The target is a putative toxin-antitoxin system toxin component of the PIN family, from the Parcubacteria group.

Target sequence: MRAVLDTNVFISALFWTGSPHNVLEKTLEGGFILVISGAILEEIEERLLNKFKFPIADVMSFLEIIVLNSHIAKPNIKLEAVSQDPNDNKIIECAVSGNADYIVTGDKDILELKAFREIKILTPNQFLKIL

Starting minibinder: MSDEEEERKKAKKLLKEMVERYKYVRDNTEEKIRALMAAAERLLKRDGANNRFRRKLIKIALKMIKKLIDNTPDSVELKERLAELEEEFEEYLD

A model of the two together, with the target as the first chain:
């Protein structure tokens, strides 16, 4: 079982207990294969450094744990599946390139698609119910 | 180039180097377990200001270490090293 997590799932997992945190713990436990891309990693990095002002060394330690526990996809395609937010396209592009079965997100615009090709789009809570 | 731009460029370079370093580490291998242990050790030993984010990272790494102990084949050396690392992380959180 292969899944891409939206950037906000990673951020929420760091700040709160709840479904996003539990999804992150499941991948660290080997409960599913986390698919990620350089673009998603860069977005996580930027938010933690610039919006939340965390020290670069600590941010890099978090990203190191994620990278070591994930499969890194290298998207070579451009998609315009969701034209309102380019960051949403990065998530779908990662999922296609990494052969993901699922996208896990709380973003209503992405969730409204319900699926992209064979890729199912679920909330963190919904995803936990199928692990 | 502003100080913020230079820091962002440095962070992007470090991330690229990290991705290149680990893209060849194979899943379910002793090599991966040792890489995870080394990453956890660097986190624990790094000098720096104690803060709530760092404590969150220590807690995340501790959960990872506990899972590695449960899932690691019975190699006496590797499990013993993981158990020692688990204890060090717990002491940090005291």
């Amino acid at each position: 079982m292969r899944a891409v997590l939206d950037t906000n799932v990673f951020i929420s997992a760091l700040f709160w207990t709840g479904s996003p945190h539990n999804v992150l713990e499941k991948t660290l436990e080997g409960g599913f294969i986390l698919v990620i891309s350089g673009a998603i990693l860069e977005e996580i990095e930027e938010r933690l450094l610039n919006k939340f002002k965390f020290p670069i060394a600590d941010v890099m330690s978090f990203l190191e744990i994620i990278v070591l526990n994930s499969h890194i996809a290298k998207p070579n395609i451009k998609l315009e599946a969701v034209s309102q937010d380019p960051n949403d396209n990065k998530i779908i592009e990662c999922a296609v390139s990494g052969n993901a079965d699922y996208i896990v997100t709380g973003d209503k615009d992405i969730l409204e698609l319900k699926a992209f090709r064979e890729i199912k789009i679920l909330t963190p809570n919904q995803f936990l119910k199928i692990l | 180039m502003s100080d913020e731009e230079e820091e962002r460029k440095k962070a992007k370079k470090l991330l690229k180097e990290m991705v290149e370093r680990y893209k060849y580490v194979r899943d379910n291998t002793e090599e991966k377990i040792r890489a995870l242990m080394a990453a956890a050790e660097r986190l624990l030993k790094r000098d720096g200001a104690n803060n709530r984010f760092r404590r969150k990272l220590i807690k995340i790494a501790l959960k990872m270490i506990k899972k590695l102990i449960d899932n690691t084949p019975d190699s006496v050396e590797l499990k013993e090293r993981l158990a020692e690392l688990e204890e060090e992380f717990e002491e940090y959180l005291d």

All structures and binding effects described here are predicted by computation rather than measured in a laboratory.

## Candidate 1: positions 53 and 64

With p.Phe53Met + p.Met64Arg, both in the binder's third helix, predicted binding is much weaker than for the starting design, which is the first template. Phe53 rests against target Leu14, Phe54 and Asp58, whereas methionine misses Leu14. Arg64 reaches target Leu28 and hydrogen bonds to Asn69, which the original methionine only grazes. Losing the aromatic ring may be costly, but the two changes cannot be judged separately.

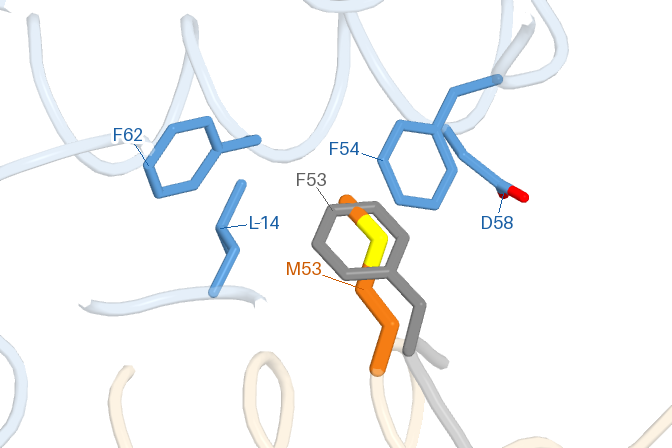
The p.Phe53Met site near target Leu14, Phe54 and Asp58, with the old binder laid onto the new pose, the old side chain gray, the new one orange and target residues blue. The close-ups each come from a single predicted structure, whose polar contacts are dashed; some don't hold up in repeat predictions, and the text doesn't count them.

## Candidate 2: position 11

In the first helix, p.Ala11Lys is predicted to be highly damaging. Both side chains touch target Ile56, but binder Leu15 loses contact with target Glu45. A long, charged residue probably fits poorly against this hydrophobic spot.

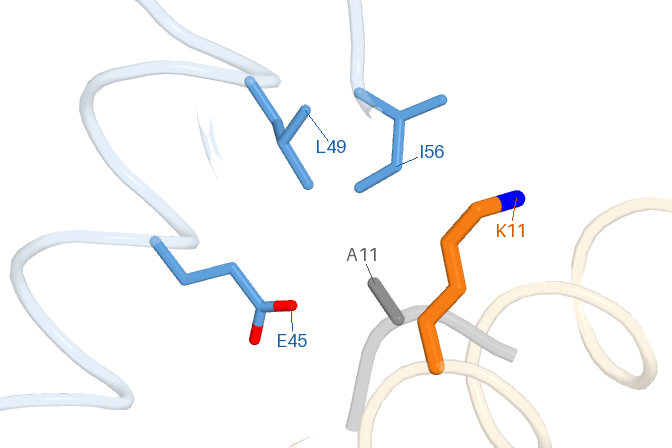
The p.Ala11Lys change with target Glu45, Leu49 and Ile56.

## Candidate 3: position 43

Computed binding goes down sharply with p.Leu43Val, in the second helix. Leucine only brushes target Ser61, and the valine variant has no reliably placed complex, so contacts cannot explain the loss.

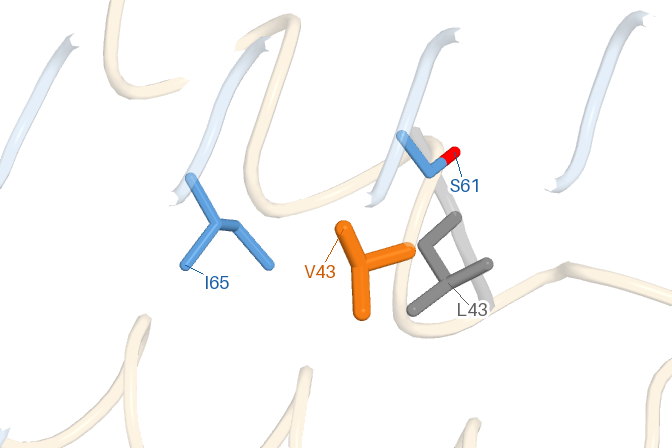
The p.Leu43Val change with target Ser61 and Ile65.

## Candidate 4: position 43

The change p.Leu43Ser is predicted to be very harmful. Serine, like leucine, scarcely meets target Ser61, while binder Ala39 loses its contact with target Glu64. Since valine also fares badly, leucine may support the binder's own helix packing.

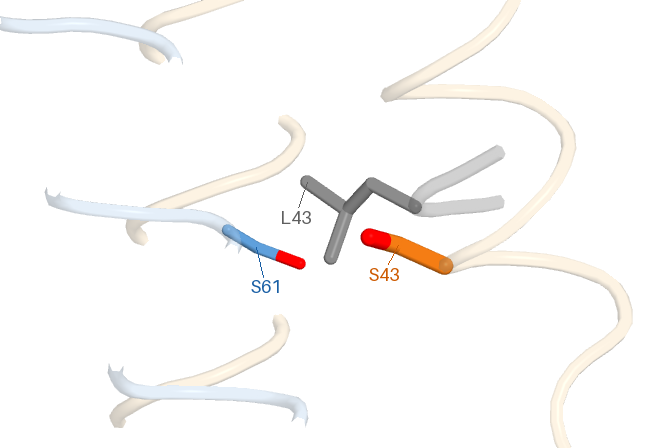
The p.Leu43Ser change beside target Ser61.

## Candidate 5: positions 20 and 51

For p.Glu20Arg + p.Asn51Pro, predicted affinity decreases greatly. Neither position, in the first helix and a loop respectively, keeps a steady contact with the target before or after. The cause is unclear, though proline could distort the loop leading into the third helix.

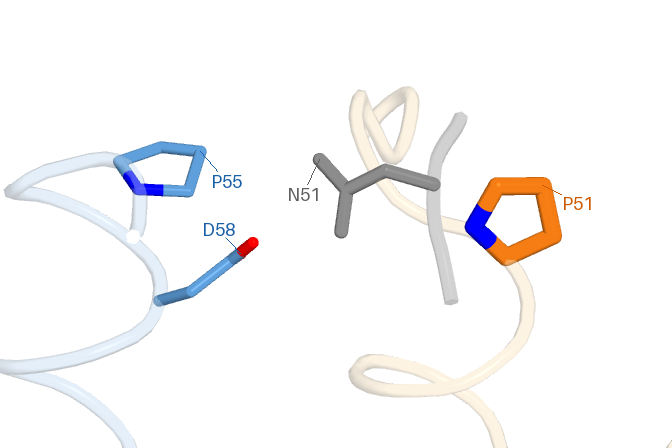
The p.Asn51Pro change with target Pro55 and Asp58.

## Candidate 6: position 32

Predicted binding is far weaker with p.Lys32Leu, in the second helix. Lysine hydrogen bonds to the backbone of target Leu68, which a leucine side chain cannot do. The variant's pose is too uncertain to show whether that is the reason.

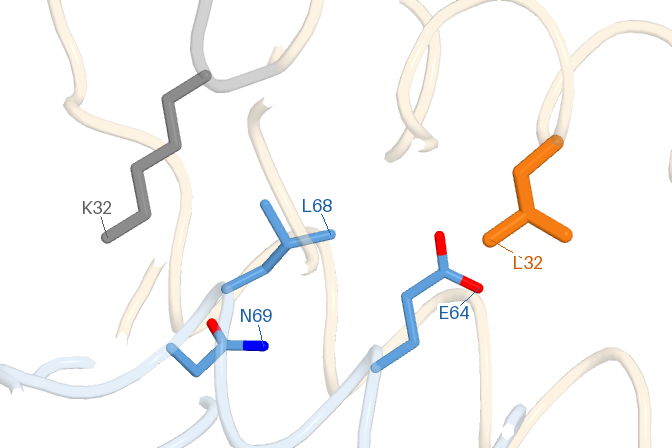
The p.Lys32Leu variant laid onto the earlier pose, with target Glu64, Leu68 and Asn69.

## Candidate 7: position 39

The change p.Ala39Arg is predicted to be severely damaging. Alanine, in the second helix, sits against target Glu64, and with arginine no dependable pose emerges. Although the charges are complementary, there may be too little room for so long a side chain.

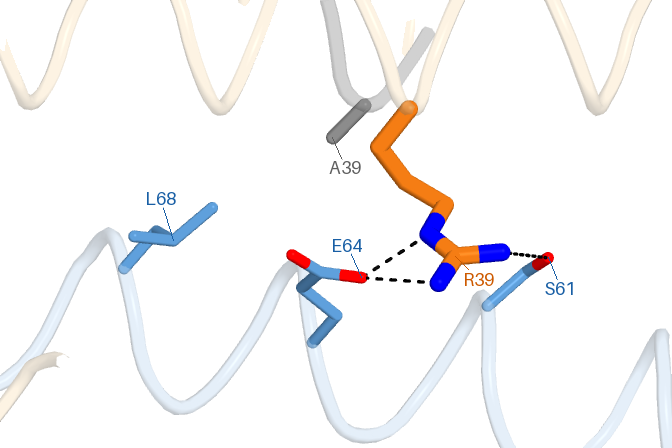
The p.Ala39Arg change with target Ser61, Glu64 and Leu68.

## Candidate 8: position 39

With p.Ala39Val, computed binding goes up, and this candidate becomes the template. Valine keeps the contact with target Glu64 and adds Ile65. Binder Arg26 also gains contacts with target Leu68 and the Ser70 backbone, although binder Arg46 loses its hydrogen bond to target Ser61. A compact hydrophobic group seems to fill a space that alanine leaves open and arginine overfills.

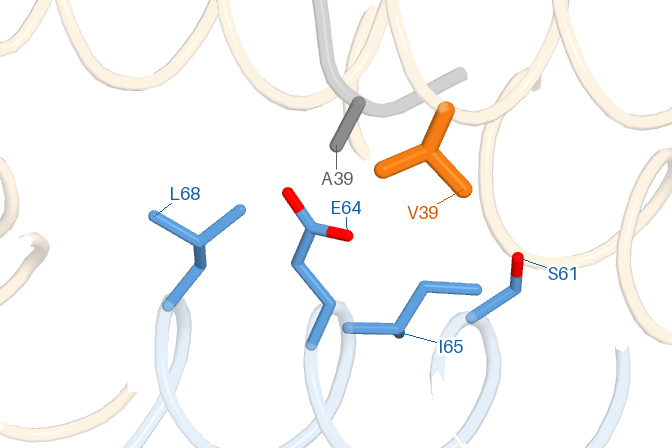
The p.Ala39Val change with target Ser61, Glu64, Ile65 and Leu68.

## Candidate 9: positions 14 and 32

The pair p.Leu14Ile + p.Lys32Pro is predicted to be harmful. In the first helix, isoleucine settles against target Met60, which leucine hardly reaches. Proline gives up lysine's hydrogen bond to the target Leu68 backbone and most of its packing there. That loss may outweigh the gain, but neither change is tested alone.

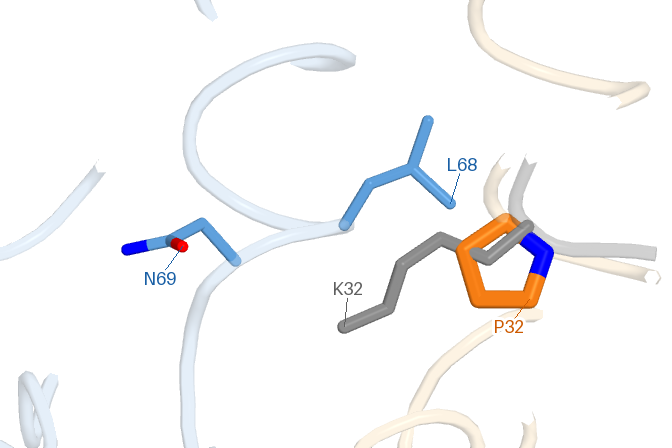
The p.Lys32Pro change with target Leu68 and Asn69.

## Candidate 10: position 22

In the first helix, p.Tyr22His is predicted to be tolerated, with no clear gain, so the template stays. Tyrosine hydrogen bonds to target Glu64 and lies against Val67 and Leu68. Histidine keeps that packing, adds Ile72, and bonds instead to the backbone of Val67 and Ser70. The exchange of polar partners appears roughly even.

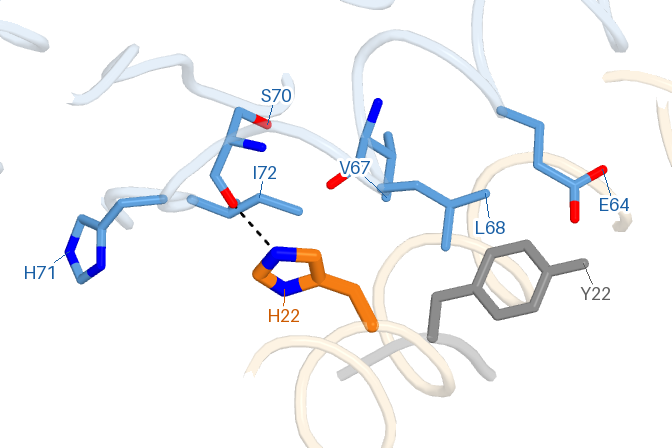
The p.Tyr22His change with target Glu64, Val67, Leu68, Ser70 and Ile72.

## Candidate 11: positions 22 and 26

Predicted affinity increases with p.Tyr22Gln + p.Arg26Glu, and both changes enter the template. Gln22 trades tyrosine's bond to target Glu64 for hydrogen bonds to the backbone of Val67, Leu68 and Ser70, and also touches Ile72. One helical turn along, Glu26 bonds to target His71, replacing arginine's contacts with Leu68, Ser70 and Ile72. A flexible amide plausibly suits the exposed backbone where the target helix ends, but the credit belongs to the pair.

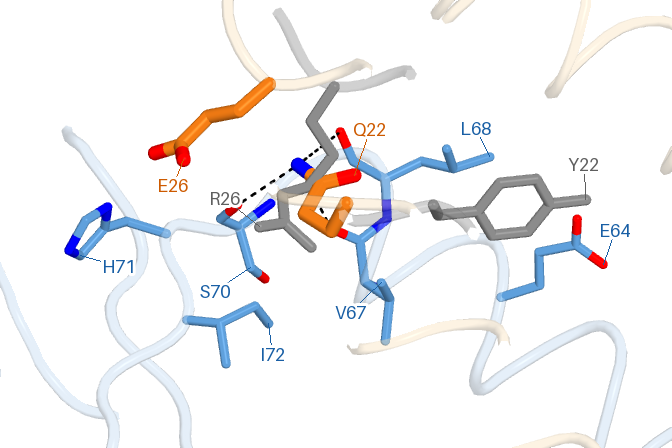
The p.Tyr22Gln + p.Arg26Glu changes with target Val67, Leu68, Ser70, His71 and Ile72.

## Candidate 12: positions 18 and 22

With p.Met18Arg + p.Gln22Met, predicted binding is weaker. Arg18, in the first helix, forms a salt bridge with target Glu64 but abandons methionine's contact with Met60. Met22 preserves the packing against target Val67, Leu68 and Ile72 without glutamine's backbone hydrogen bonds. Either loss could matter, and the salt bridge apparently does not compensate.

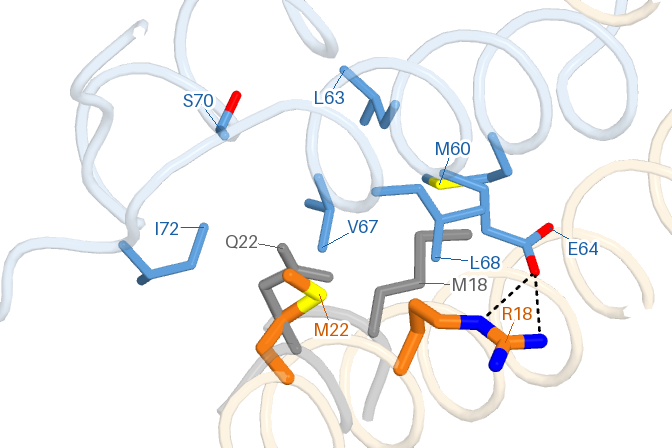
The p.Met18Arg + p.Gln22Met changes with target Met60, Glu64, Val67, Leu68 and Ser70.

## Candidate 13: position 8

The change p.Arg8Tyr, early in the first helix, is predicted to be harmless but no better, and is not kept. Tyrosine retains the contact with target Leu49 and drops the hydrogen bond to Asn50. A new salt bridge between binder Lys12 and target Glu45 may offset this.

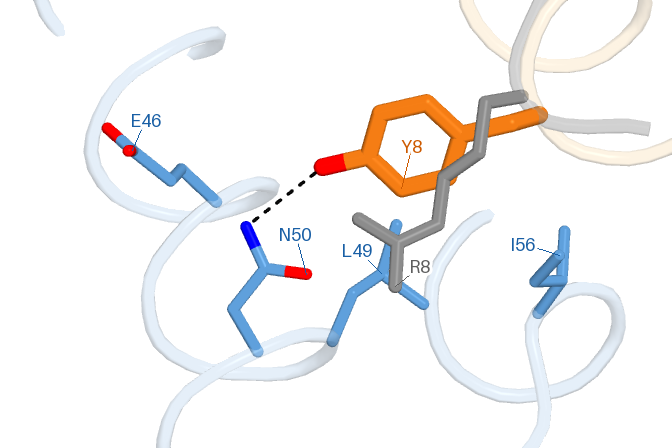
The p.Arg8Tyr change with target Leu49 and Asn50.

## Candidate 14: positions 20 and 53

Computed binding goes down with p.Glu20Gly + p.Phe53Tyr. Glu20 only skims target Lys74, and glycine makes no lasting contact. Tyr53 keeps target Phe54 and Asp58 and gains Pro55 but, like methionine earlier, loses Leu14. That shift could be responsible, as could glycine's tendency to destabilize a helix.

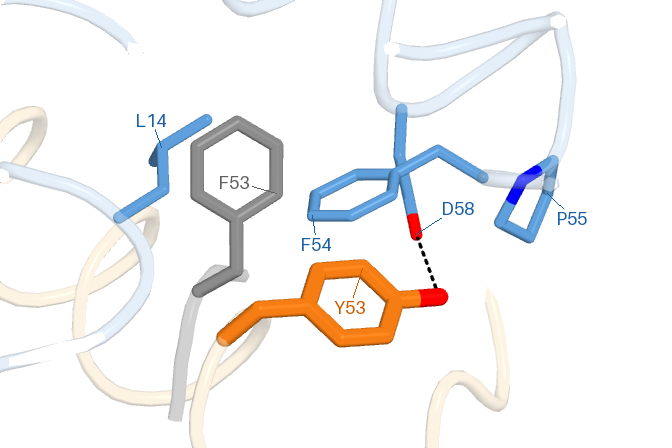
The p.Phe53Tyr site, with the old binder laid onto the new pose, near target Leu14, Phe54, Pro55 and Asp58.

## Candidate 15: position 19

For p.Val19Trp, in the first helix, predicted affinity decreases. Valine lightly touches target Leu41, Val67 and Ile72, whereas tryptophan spreads over Ser37, Gly38, Leu41 and Ile72. Elsewhere, binder Lys32 and Lys56 lose contacts with target Leu68 and Leu14 respectively. The bulky ring may shift the binder's seating.

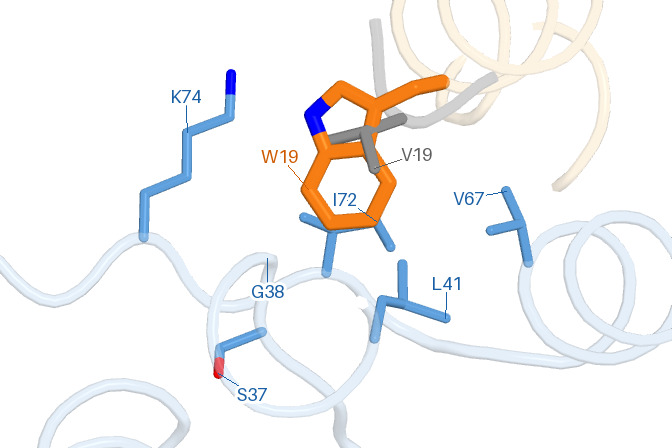
The p.Val19Trp change with target Ser37, Gly38, Leu41 and Ile72.

## Candidate 16: position 32

The change p.Lys32Trp is predicted to be strongly damaging. Tryptophan lies against target Leu68 as lysine does, and even hydrogen bonds to its backbone, so local contacts do not account for the result. With leucine and proline also in weaker designs, lysine's charge or flexibility may matter more than that bond.

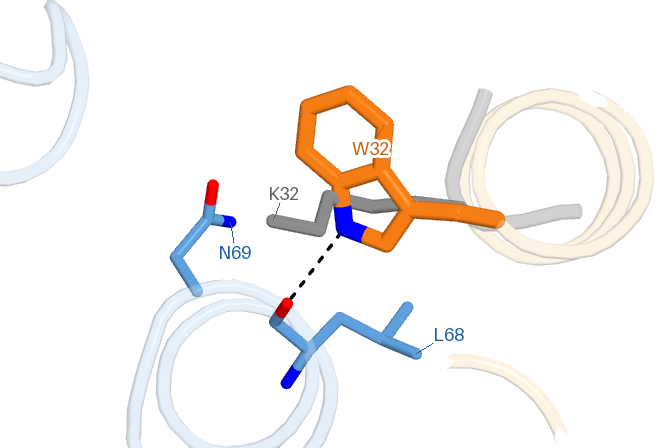
The p.Lys32Trp change with target Leu68 and Asn69.

## Candidate 17: position 64

The change p.Met64Ser is predicted to be advantageous and joins the template. Methionine lies against target Leu28, Ile65 and Asn69, while serine simply hydrogen bonds to Asn69. Binder Ala61 now meets target Ile65, and binder Arg46 bonds to target Ser61 and the Ala57 backbone. Arginine also bonds to Asn69, in a much weaker double variant, so serine's small size may be what lets the helix sit better.

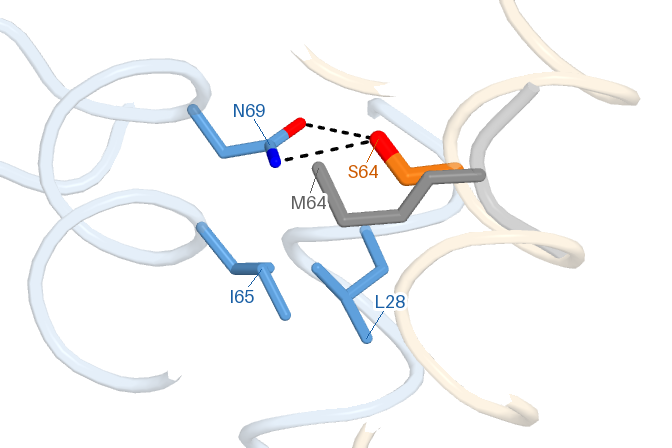
The p.Met64Ser change with target Leu28, Ile65 and Asn69.

## Candidate 18: position 35

With p.Ala35Ile, in the second helix, computed binding is essentially unchanged, and alanine stays. Isoleucine adds target Glu64 to the existing Leu68 contact, while binder Arg46 loses its bond to the target Ala57 backbone. The extra bulk seems to fit without net benefit.

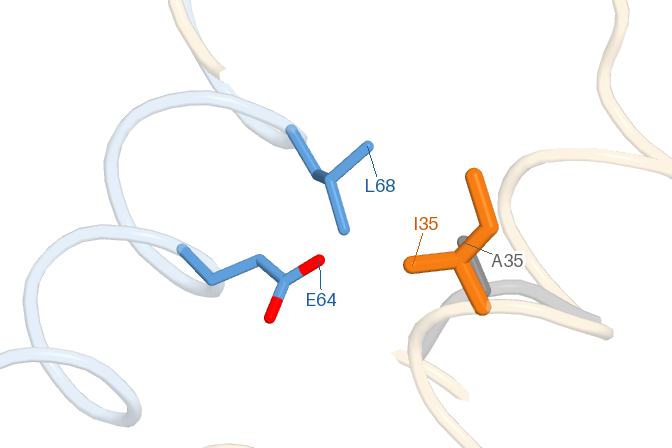
The p.Ala35Ile change with target Glu64 and Leu68.

## Candidate 19: position 19

The change p.Val19Ile is predicted to be tolerated, without a gain, and is not adopted. The side chain's contact moves from target Ile72 to Leu41. Swapping one hydrophobic partner for another appears neutral, provided the residue stays modest in size.

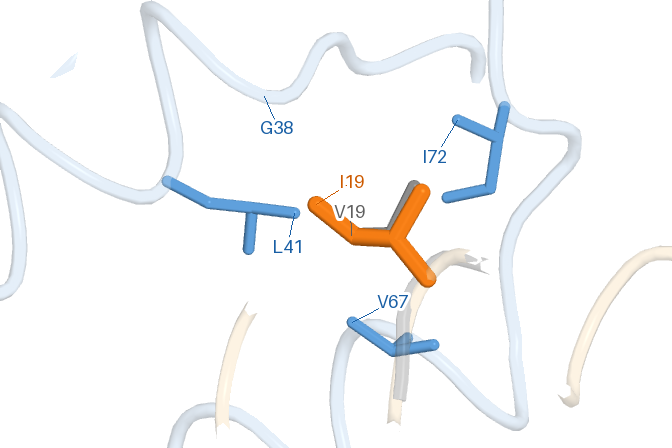
The p.Val19Ile change with target Leu41 and Ile72.

## What the predictions favor

The best design is candidate 17, carrying p.Tyr22Gln + p.Arg26Glu + p.Ala39Val + p.Met64Ser. Its predicted binding is much stronger than that of the starting design, and its interface is modelled with confidence.

Final sequence: MSDEEEERKKAKKLLKEMVERQKYVEDNTEEKIRALMAVAERLLKRDGANNRFRRKLIKIALKSIKKLIDNTPDSVELKERLAELEEEFEEYLD

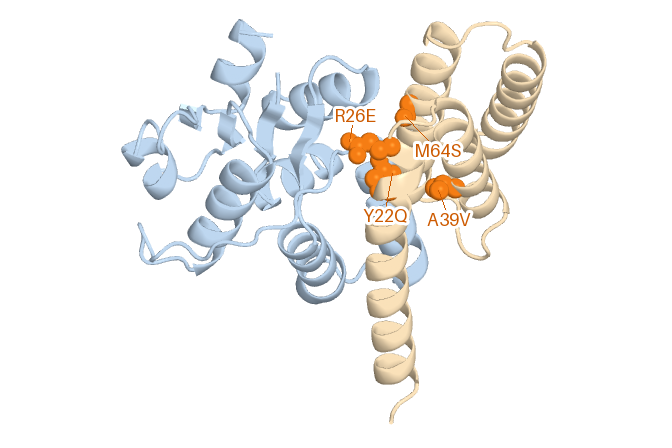
The whole final complex, with the target pale blue, the binder pale orange and side chains that differ from the start as orange spheres.

The predictions favor a binder that covers the target helix from Ile56 to Asn69 with closely fitted nonpolar side chains. Binder Ala11 and Met18 meet target Met60, Leu15 meets Leu41 and Leu63, Leu36 and Val39 meet Ile65, and Phe53 meets Leu14 and Phe54. Valine is preferred at position 39, while positions 19 and 35 also accept isoleucine.

Polar groups complete the fit. Binder Gln22 and Glu26, favored as a pair, bond to the target backbone around Leu68 and to His71, and the small Ser64 bonds to Asn69. In the model, binder Arg21 and Arg42 pair with target Glu64, Arg46 and Arg54 with Asp58, and Lys63 with Glu25 and Glu29, though these salt bridges are not tested individually.

The predictions argue against long, charged residues at binder positions 11 and 39, tryptophan at 19, and replacing Lys32 or Leu43. More tentatively, they favor keeping Phe53. Added contacts do not by themselves raise predicted affinity, and a residue that hardly touches the target can still matter.